Mutating a nanobody against a Nannocystis toxin

The target is a type II toxin-antitoxin system RelE/ParE family toxin from Nannocystis.

Target sequence: MSLPVRLSHFALADLSALYAFRDNLHPHGTHLRRLQLDLAIERLIRQIQEFPLAYPPWRANVRRIIHPRFFLAIFYTVPQDHIVVLGITDQRQDPRRLRFTAR

Starting nanobody, numbered sequentially along the chain: QVQLVESGGGLVQAGGSLRLSCAASGNINLFGTMGWYRQTPGSQRELVATIRIVLGGFAGNTNYVDSVKGRFTISGDNAKNTVYLQMSSLKPEDTAVYYCNLVDRPNVGGPSEDYWGQGTQVTVSS

Predicted starting complex, target first:
């Protein structure tokens, strides 16, 4: 059975900002681009669910998986057989988007 | 299997407010849409408002039918698997049975499963 996936309170805000950021980069064809982003996120989440501890530690118990072709990074932890998503970013966003201390 | 339970309907004077709630039992998949439709006798169900589900959370885009923009707000509480419709500046033409809907997709681009609530009556008196 795949591990359950939950988003932290702050990751929910990051997710909304991610879709808005990408829509502004490519204002034409936003429906297709949102579908491509959905698929990229799904692929990374499936990889995390299948191999939760295979991706490199980023800091402490936080791991990072990237999708280089989409500049997408997902930050997550694996407490007691759950997957908790802490952040979802486009690497082209303002670096201050990774504000664990501001959250 | 998901069950949807609506609440919050009732009778209200024109200009008043109501908040509808729809609680989903069970796990919501990573992708989908949850929202509200309404129906008057003799008409088809009309979309009112939706919110996208992304990674099992209510963090995606919202969408509204033009007739409710600026008056209704859809939101979600991930901890309770519950979607709310805050209805303000209610008009007699908003009188209808309001149905909660969930389109639940385990995979992007795959088949969906549709779930509907039993409906809750909203009546706006002049």
């Amino acid at each position: 059975m795949s591990l359950p996936v939950r988003l932290s309170h702050f990751a929910l805000a990051d997710l909304s900002a991610l879709y808005a950021f990408r829509d502004n980069l490519h204002p034409h064809g936003t429906h297709l681009r949102r579908l491509q982003l959905d698929l990229a996120i799904e692929r990374l989440i499936r990889q995390i669910q299948e191999f939760p501890l295979a991706y490199p530690p980023w800091r402490a118990n936080v791991r990072r998986i990237i999708h280089p072709r989409f500049f997408l990074a997902i930050f997550y932890t694996v407490p007691q057989d759950h997957i908790v998503v802490l952040g979802i970013t486009d690497q082209r966003q303002d670096p201050r988007r990774l504000r664990f201390t501001a959250r | 299997q998901v069950q949807l339970v609506e609440s919050g309907g009732g009778l209200v004077q024109a200009g008043g407010s109501l908040r509808l709630s729809c609680a989903a039992s069970g796990n919501i998949n990573l992708f989908g849409t949850m929202g509200w439709y309404r129906q008057t006798p003799g008409s088809q169900r009309e979309l009112v408002a939706t919110i996208r589900i992304v990674l099992g959370g209510f963090a995606g885009n919202t969408n509204y039918v033009d007739s409710v923009k600026g008056r209704f707000t859809i939101s979600g509480d991930n901890a309770k698997n519950t979607v709310y419709l805050q209805m303000s500046s209610l008009k007699p033409e908003d009188t209808a049975v309001y149905y909660c809907n969930l389109v639940d997709r385990p995979n992007v681009g795959g088949p969906s499963e549709d779930y509907w609530g039993q409906g809750t009556q909203v009546t706006v008196s002049s």

All structures here, and all verdicts on whether a mutation strengthens, weakens or maintains binding, come from computation rather than measurement.

Q: The starting nanobody is the template, the design to beat, and it has no reliably placed interface. What happens on mutating its CDR3 proline 106 to lysine?

A: The modelled interface is essentially unchanged, and the template stays. Lys106 only grazes the target's Gln49, apparently too little to matter.

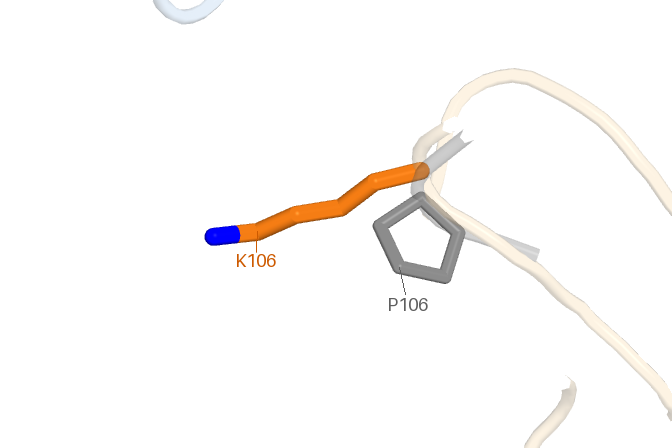
Proline 106 to lysine, with the old binder laid onto the new pose and no target residue near enough to draw; close-ups show old side chains in gray, new ones in orange and target residues in blue. These views use one predicted model apiece and draw its polar contacts as dashes; the text counts only contacts that most of the models share.

Q: Binder Arg52, in CDR2, has no dependable contacts to read. What about arginine 52 to leucine?

A: This is predicted to destabilize the complex and is dropped. A positive charge is lost, but with neither design docking convincingly, contacts cannot explain the result.

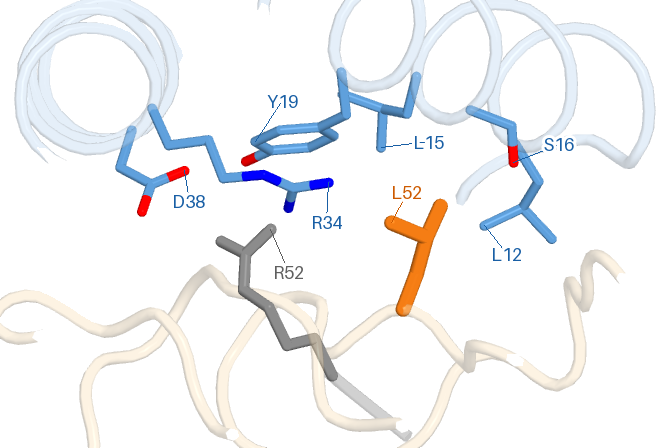
Arginine 52 to leucine, with target residues including Tyr19, Arg34 and Asp38.

Q: The contacts of binder Phe31, in CDR1, are equally uncertain. How does phenylalanine 31 to tryptophan fare?

A: The modelled interface improves greatly, and this candidate becomes the template. The nanobody now takes a definite pose, with Trp31 lying against the target's helical Asp38, Ile41 and Glu42. The larger ring probably anchors it by covering both the isoleucine and the nonpolar stems of the two acids.

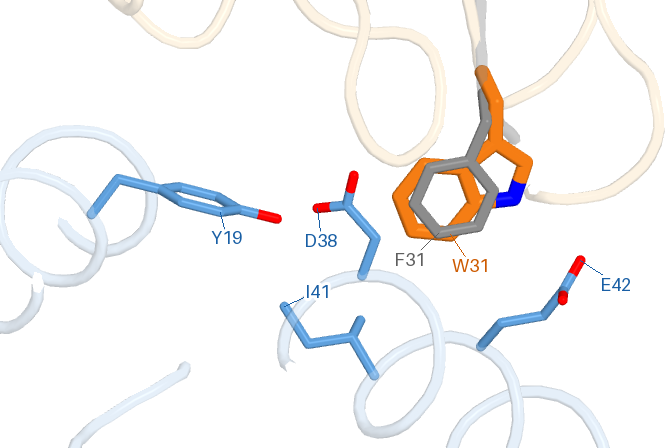
Phenylalanine 31 to tryptophan, with target Tyr19, Asp38, Ile41 and Glu42.

Q: Binder Gly57 brushes target Leu7 and Leu12, Pro106 brushes Glu42 and Arg46, and Asn107 hydrogen-bonds to Arg46. What follows from glycine 57 to alanine, proline 106 to arginine and asparagine 107 to arginine?

A: Together they are predicted to stabilize the complex, and all three enter the template. Ala57 still only skims the leucines, Arg106 skims Glu42, and Arg107 trades the hydrogen bond for an awkward position near the like-charged Arg46. Extra positive charge near Glu42 may help, but the contacts do not clearly explain the gain.

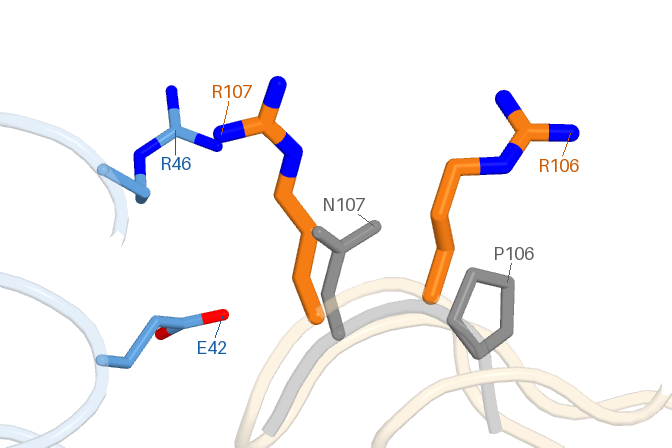
Proline 106 to arginine and asparagine 107 to arginine, with target Glu42 and Arg46.

Q: Binder Arg52 now forms a salt bridge with target Asp38. What does arginine 52 to lysine do?

A: Predicted stability holds about level, so the template is kept. Lys52 preserves the bridge and rests against target Tyr19, while binder Asn61 gains a hydrogen bond to target Asp23. Either positive side chain seems able to serve Asp38.

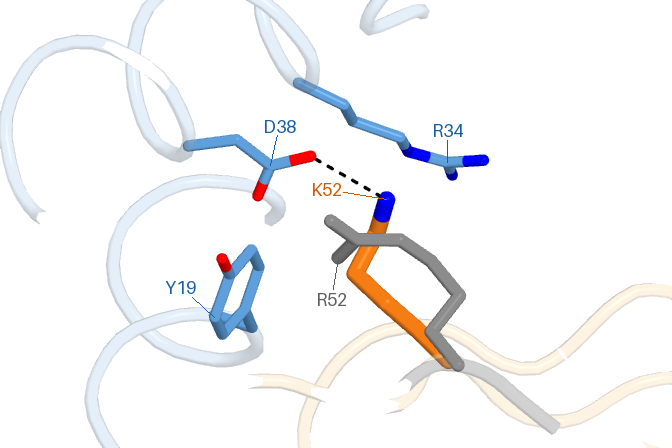
Arginine 52 to lysine, with target Tyr19, Arg34 and Asp38.

Q: Binder Trp31 covers target Asp38, Ile41 and Glu42, and Arg52 pairs with Asp38. Binder Val108 lies on Asp38, Leu39 and Glu42, with a backbone hydrogen bond to Glu42. What comes of tryptophan 31 to histidine, arginine 52 to glutamate and valine 108 to asparagine?

A: The modelled interface deteriorates severely, and the candidate is discarded. No dependable pose remains. A smaller ring, an acid facing Asp38 and a polar group beside Leu39 could each contribute.

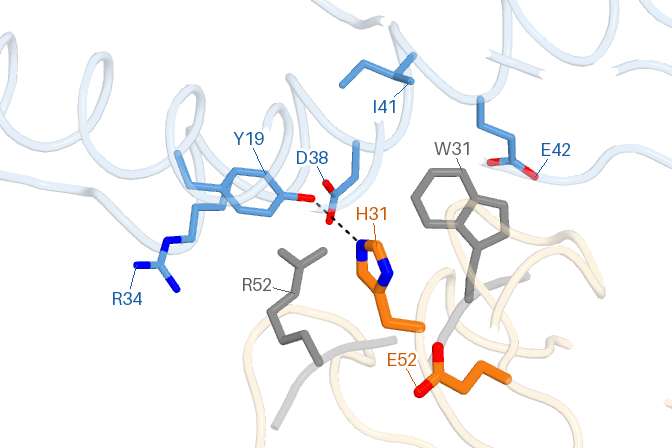
Tryptophan 31 to histidine and arginine 52 to glutamate, with target Tyr19, Arg34, Asp38, Ile41 and Glu42.

Q: Binder Val108 offers both side-chain packing and that backbone hydrogen bond. What about valine 108 to proline?

A: The modelled interface is much the same, and the template keeps valine. Pro108 touches the same target residues, Asp38, Leu39 and Glu42, but has no backbone NH to donate. The hydrogen bond seems dispensable when a compact nonpolar side chain fills the spot.

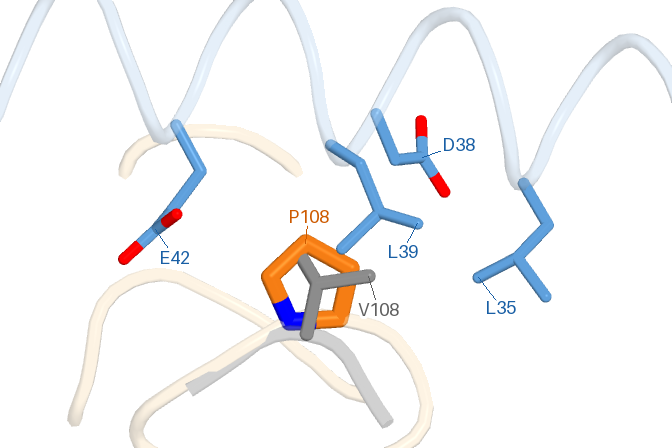
Valine 108 to proline, with target Leu35, Asp38, Leu39 and Glu42.

Q: Binder Val103, in CDR3, makes no consistent target contact. What is the effect of valine 103 to alanine?

A: Little changes in the predicted complex, and the mutation is not kept. Ala103 also stays clear of the target, which probably explains the indifference.

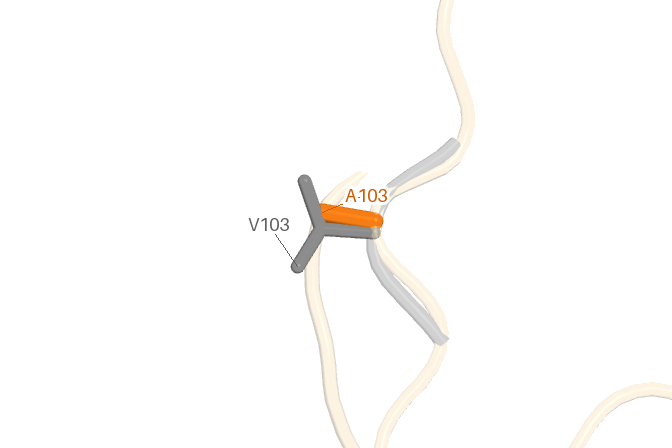
Valine 103 to alanine, with no target residue near enough to draw.

Q: Binder Arg52 pairs with target Asp38, Phe58 has no stable contact, Arg106 grazes Glu42 and Arg107 sits near Arg46. How does a candidate fare with arginine 52 to methionine, phenylalanine 58 to glutamate, arginine 106 to isoleucine and arginine 107 to glutamate?

A: The set is predicted to destabilize the complex greatly and is rejected. The nanobody no longer docks reliably. Removing three positive charges and adding two negative ones plausibly suits Asp38 and Glu42 poorly, though no single mutation can be blamed.

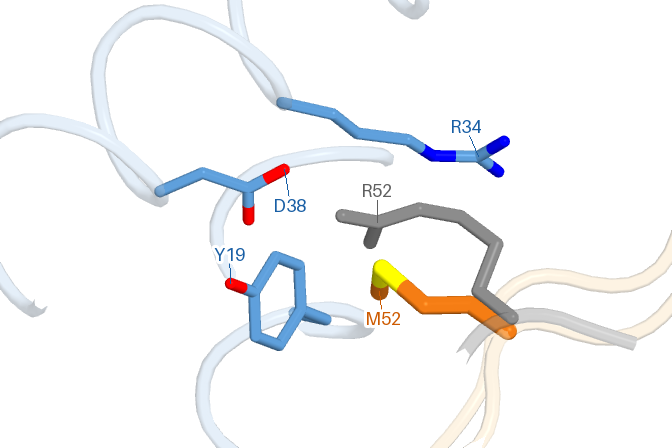
Arginine 52 to methionine, with the variant laid onto the earlier design's pose beside target Tyr19, Arg34 and Asp38.

Q: Binder Leu30 neighbors Trp31 but has no regular contact with the target. What does leucine 30 to serine bring?

A: The modelled interface neither improves nor deteriorates appreciably, so the template stands. Ser30 makes no lasting contact either, and a new hydrogen bond from Trp31 to target Glu42 brings no evident benefit.

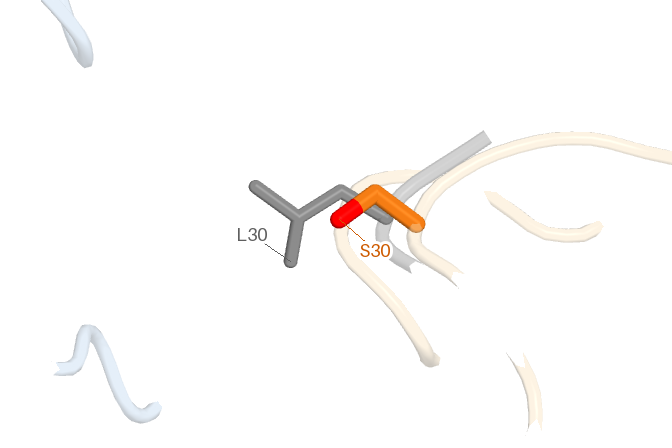
Leucine 30 to serine, with no target residue within drawing range.

Q: Binder Arg52 bridges to target Asp38, and Val108 contacts Asp38, Leu39 and Glu42, while Ser112 and Asp114 have no steady partners. What results from arginine 52 to lysine, valine 108 to proline, serine 112 to alanine and aspartate 114 to glutamate?

A: The modelled interface improves, and the template takes all four. Lys52 keeps the bridge and adds packing on target Tyr19, Pro108 keeps the packing without the hydrogen bond, and Ala112 and Glu114 remain out of contact. The first two were each neutral alone, so small effects may add up, or the shape of CDR3 may change helpfully.

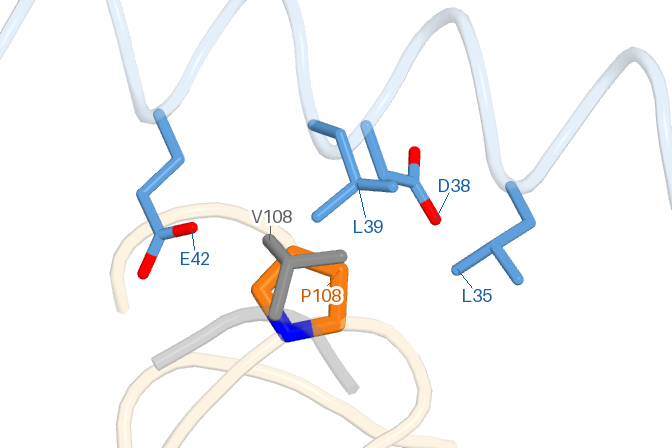
Valine 108 to proline, with target Leu35, Asp38, Leu39 and Glu42.

Q: In this template, Trp31 covers target Asp38, Ile41 and Glu42, Val54 lies on Leu15 and Tyr19, and Gly109 grazes Leu35. Binder Arg107, still near Arg46, now packs against Glu42 and forms a salt bridge with it. What about tryptophan 31 to phenylalanine, valine 54 to serine, arginine 107 to leucine and glycine 109 to serine?

A: A large destabilization of the complex is predicted, and none is kept. The pose becomes uncertain. Reversing the helpful tryptophan mutation is a likely cause, though lost nonpolar packing at 54 and the lost charge at 107 could add to it.

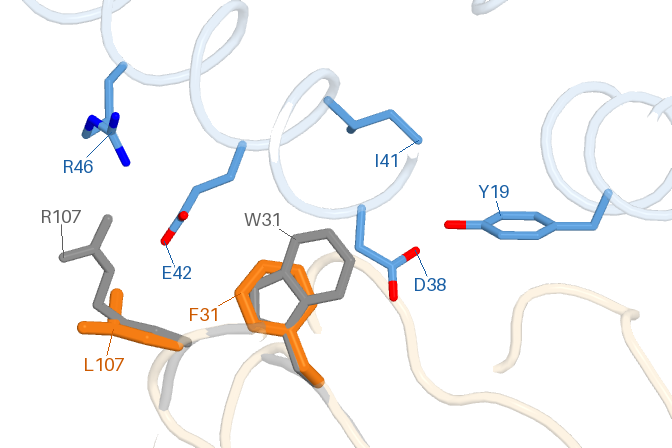
Tryptophan 31 to phenylalanine and arginine 107 to leucine, with the variant laid onto the earlier design's pose beside target residues including Ile41, Glu42 and Arg46.

Q: Binder Trp31 rests on the target helix, Lys52 engages Tyr19 and Asp38, and Arg107 pairs with Glu42. What happens with tryptophan 31 to tyrosine, lysine 52 to asparagine and arginine 107 to threonine?

A: The modelled interface deteriorates sharply, leaving the template in place. No credible pose is found. Neutral polar side chains cannot form the two salt bridges, and tyrosine offers less ring surface, so several losses probably combine.

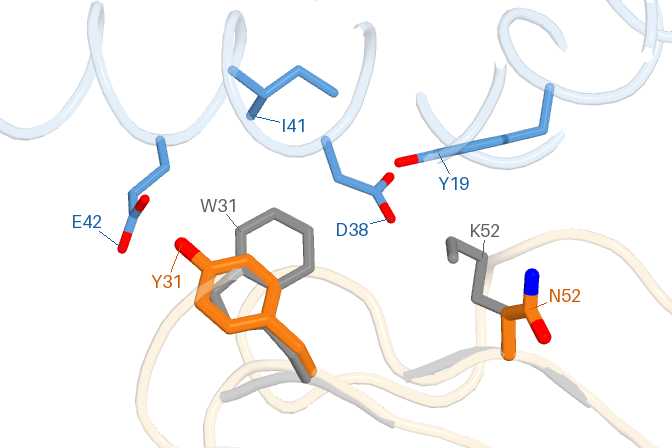
Tryptophan 31 to tyrosine and lysine 52 to asparagine, with the variant laid onto the earlier design's pose beside target Tyr19, Asp38, Ile41 and Glu42.

Q: Binder Lys52 meets target Tyr19 and Asp38, Leu55 nestles against Leu7, Ile41 and Ile45, Ala59 hydrogen-bonds through its backbone to Ser16, and Gly109 brushes Leu35. What follows from lysine 52 to arginine, leucine 55 to phenylalanine, alanine 59 to tyrosine and glycine 109 to arginine?

A: These are predicted to destabilize the complex heavily and are set aside. Docking is no longer reliable. Arginine served at 52 before, so crowding by the other three, all bulkier than the residues they replace, is the likelier explanation.

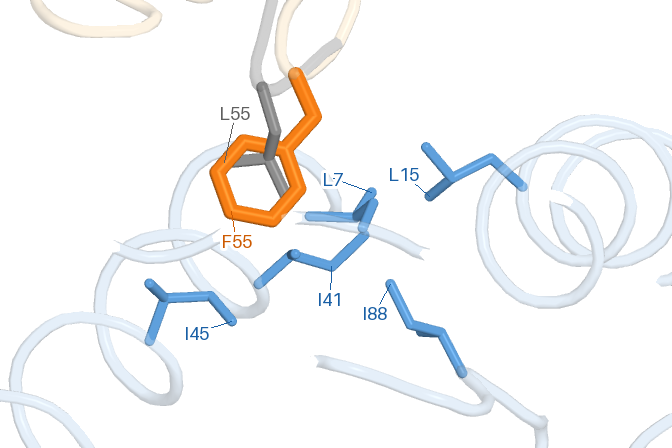
Leucine 55 to phenylalanine, with target Leu7, Leu15, Ile41, Ile45 and Ile88.

Q: Binder Pro108 sits against target Asp38, Leu39 and Glu42. What does proline 108 to threonine do?

A: The modelled interface deteriorates greatly, so proline stays. Thr108 still touches Asp38 and Leu39 but exchanges packing on Glu42 for backbone and side-chain hydrogen bonds to it. Binder Ala59 gains contact with target Leu15, while Arg107 loses its salt bridge to Glu42. Since the similarly shaped valine was tolerated in an earlier template, the hydroxyl may be the problem, perhaps competing with Arg107 for the acid.

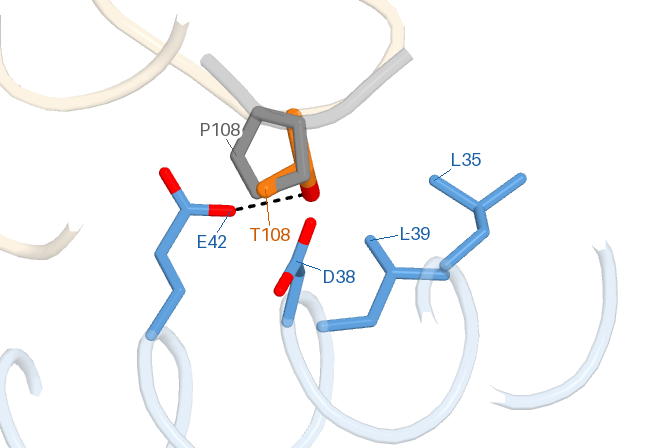
Proline 108 to threonine, with target Leu35, Asp38, Leu39 and Glu42.

Q: Binder Lys52 contacts target Tyr19 and Asp38, Val54 contacts Leu15 and Tyr19, and Pro108 contacts Asp38, Leu39 and Glu42. How do lysine 52 to glutamate, valine 54 to tyrosine and proline 108 to alanine fare?

A: The predicted complex is strongly destabilized, and the template is retained. Glu52 bridges to target Arg34 instead of Asp38, Tyr54 adds contact with Arg34, and Ala108 swaps packing on Glu42 for a backbone hydrogen bond. Binder Trp31 and Arg106 gain hydrogen bonds to Glu42 and Arg46 respectively, but Trp31 leaves Ile41 and binder Asn61 leaves Tyr19. The new polar contacts apparently cannot repay the lost packing and the Asp38 bridge.

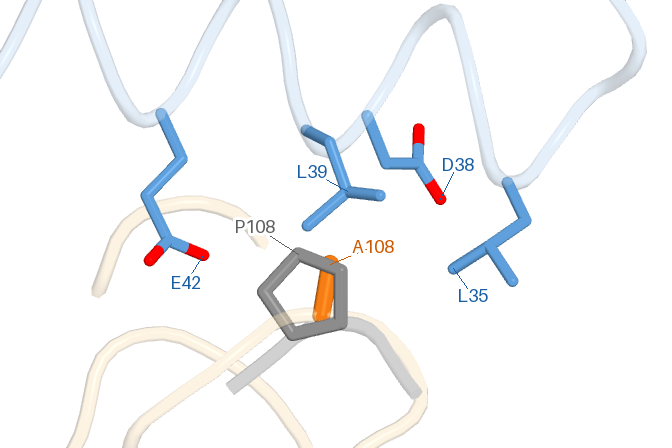
Proline 108 to alanine, with target Leu35, Asp38, Leu39 and Glu42.

Q: Binder Leu55 lies among target Leu7, Ile41 and Ile45, the Ala59 backbone bonds to Ser16, and Pro108 rests on Asp38, Leu39 and Glu42. What about leucine 55 to valine, alanine 59 to glycine and proline 108 to asparagine?

A: The modelled interface deteriorates drastically, and the candidate is dropped. It has no trustworthy pose. Valine may reach too little of the hydrophobic patch, glycine may loosen CDR2, and asparagine again puts a polar group at 108.

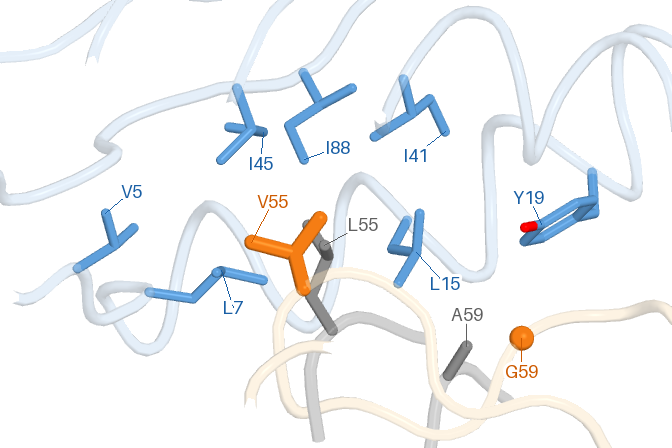
Leucine 55 to valine and alanine 59 to glycine, with target residues including Leu7, Leu15, Tyr19, Ile41 and Ile45.

Q: Binder Ala57 makes only glancing contact with target Leu7 and Leu12. What comes of alanine 57 to tyrosine?

A: The mutation is predicted to stabilize the complex and joins the template. Tyr57 lies against target Arg6, Leu7 and Leu12 and hydrogen-bonds to the Leu7 backbone, while binder Ala59 gains packing on Leu15. The ring probably fills space beside the target's strand that alanine left empty.

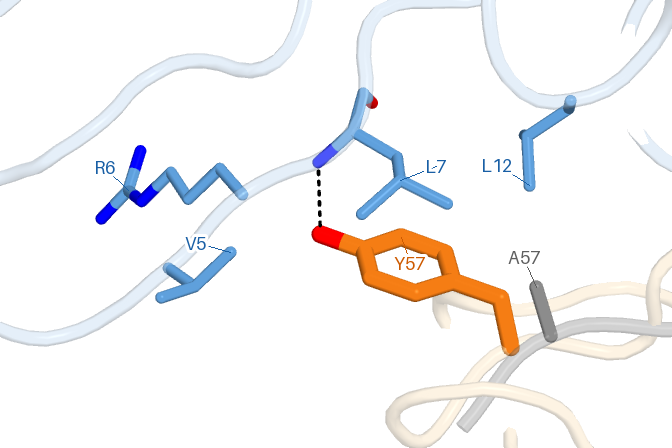
Alanine 57 to tyrosine, with target Val5, Arg6, Leu7 and Leu12.

Q: Binder Trp31 covers target Asp38, Ile41 and Glu42, Tyr57 covers Arg6, Leu7 and Leu12, and Pro111 has no consistent contact. What results from tryptophan 31 to phenylalanine, tyrosine 57 to glutamate and proline 111 to glycine?

A: The modelled interface deteriorates profoundly, and the template is unchanged. The pose is lost, probably because the two aromatic residues that each helped on their own are both replaced, though a looser CDR3 could contribute.

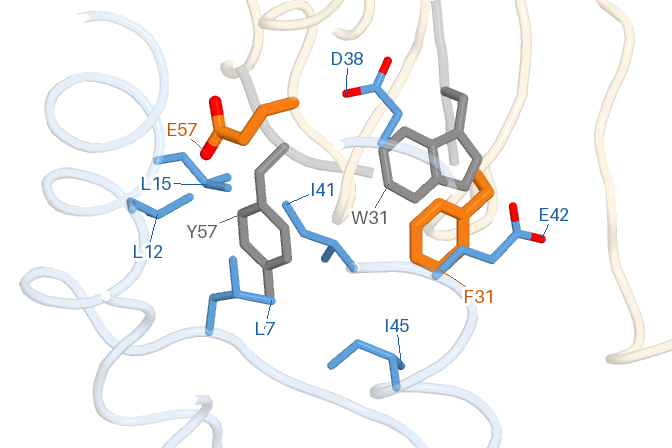
Tryptophan 31 to phenylalanine and tyrosine 57 to glutamate, with target residues including Leu7, Leu12, Asp38, Ile41 and Glu42.

The best design overall is the template carrying Tyr57. Its modelled interface is well defined and greatly improved over the start, and its new residues are Trp31, Lys52, Tyr57, Arg106, Arg107, Pro108, Ala112 and Glu114.

Final sequence: QVQLVESGGGLVQAGGSLRLSCAASGNINLWGTMGWYRQTPGSQRELVATIKIVLGYFAGNTNYVDSVKGRFTISGDNAKNTVYLQMSSLKPEDTAVYYCNLVDRRRPGGPAEEYWGQGTQVTVSS

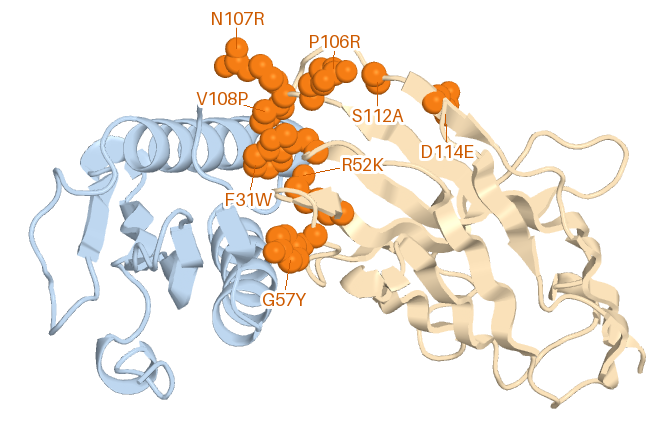
The whole final complex, with the target in pale blue, the binder in pale orange and side chains that differ from the start as orange spheres.

Against this target, the predictions favor tryptophan at binder position 31, spread over target Asp38, Ile41 and Glu42, and tyrosine at 57, reaching Arg6, Leu7 and Leu12. Binder Val54 and Leu55 supply aliphatic packing on target Leu15 and Tyr19 and on Leu7, Ile41 and Ile45 respectively, supported by binder Ala59 on Leu15 and framework Asn61 on Tyr19. The target's acids appear to want positive partners: lysine or arginine at 52 for Asp38, and arginine at 107 for Glu42, despite nearby Arg46. Position 108 suits a compact nonpolar residue, proline or valine, beside target Leu39.

The predictions disfavor smaller rings at 31, uncharged or acidic residues at 52, and polar residues at 108. Resizing 54, 55 or 59 and removing the charge at 107 also look risky, although these were tried only alongside other mutations. Single changes at the noncontacting positions 30 and 103 offer little, and extra hydrogen bonds are not predicted to make up for lost packing and salt bridges.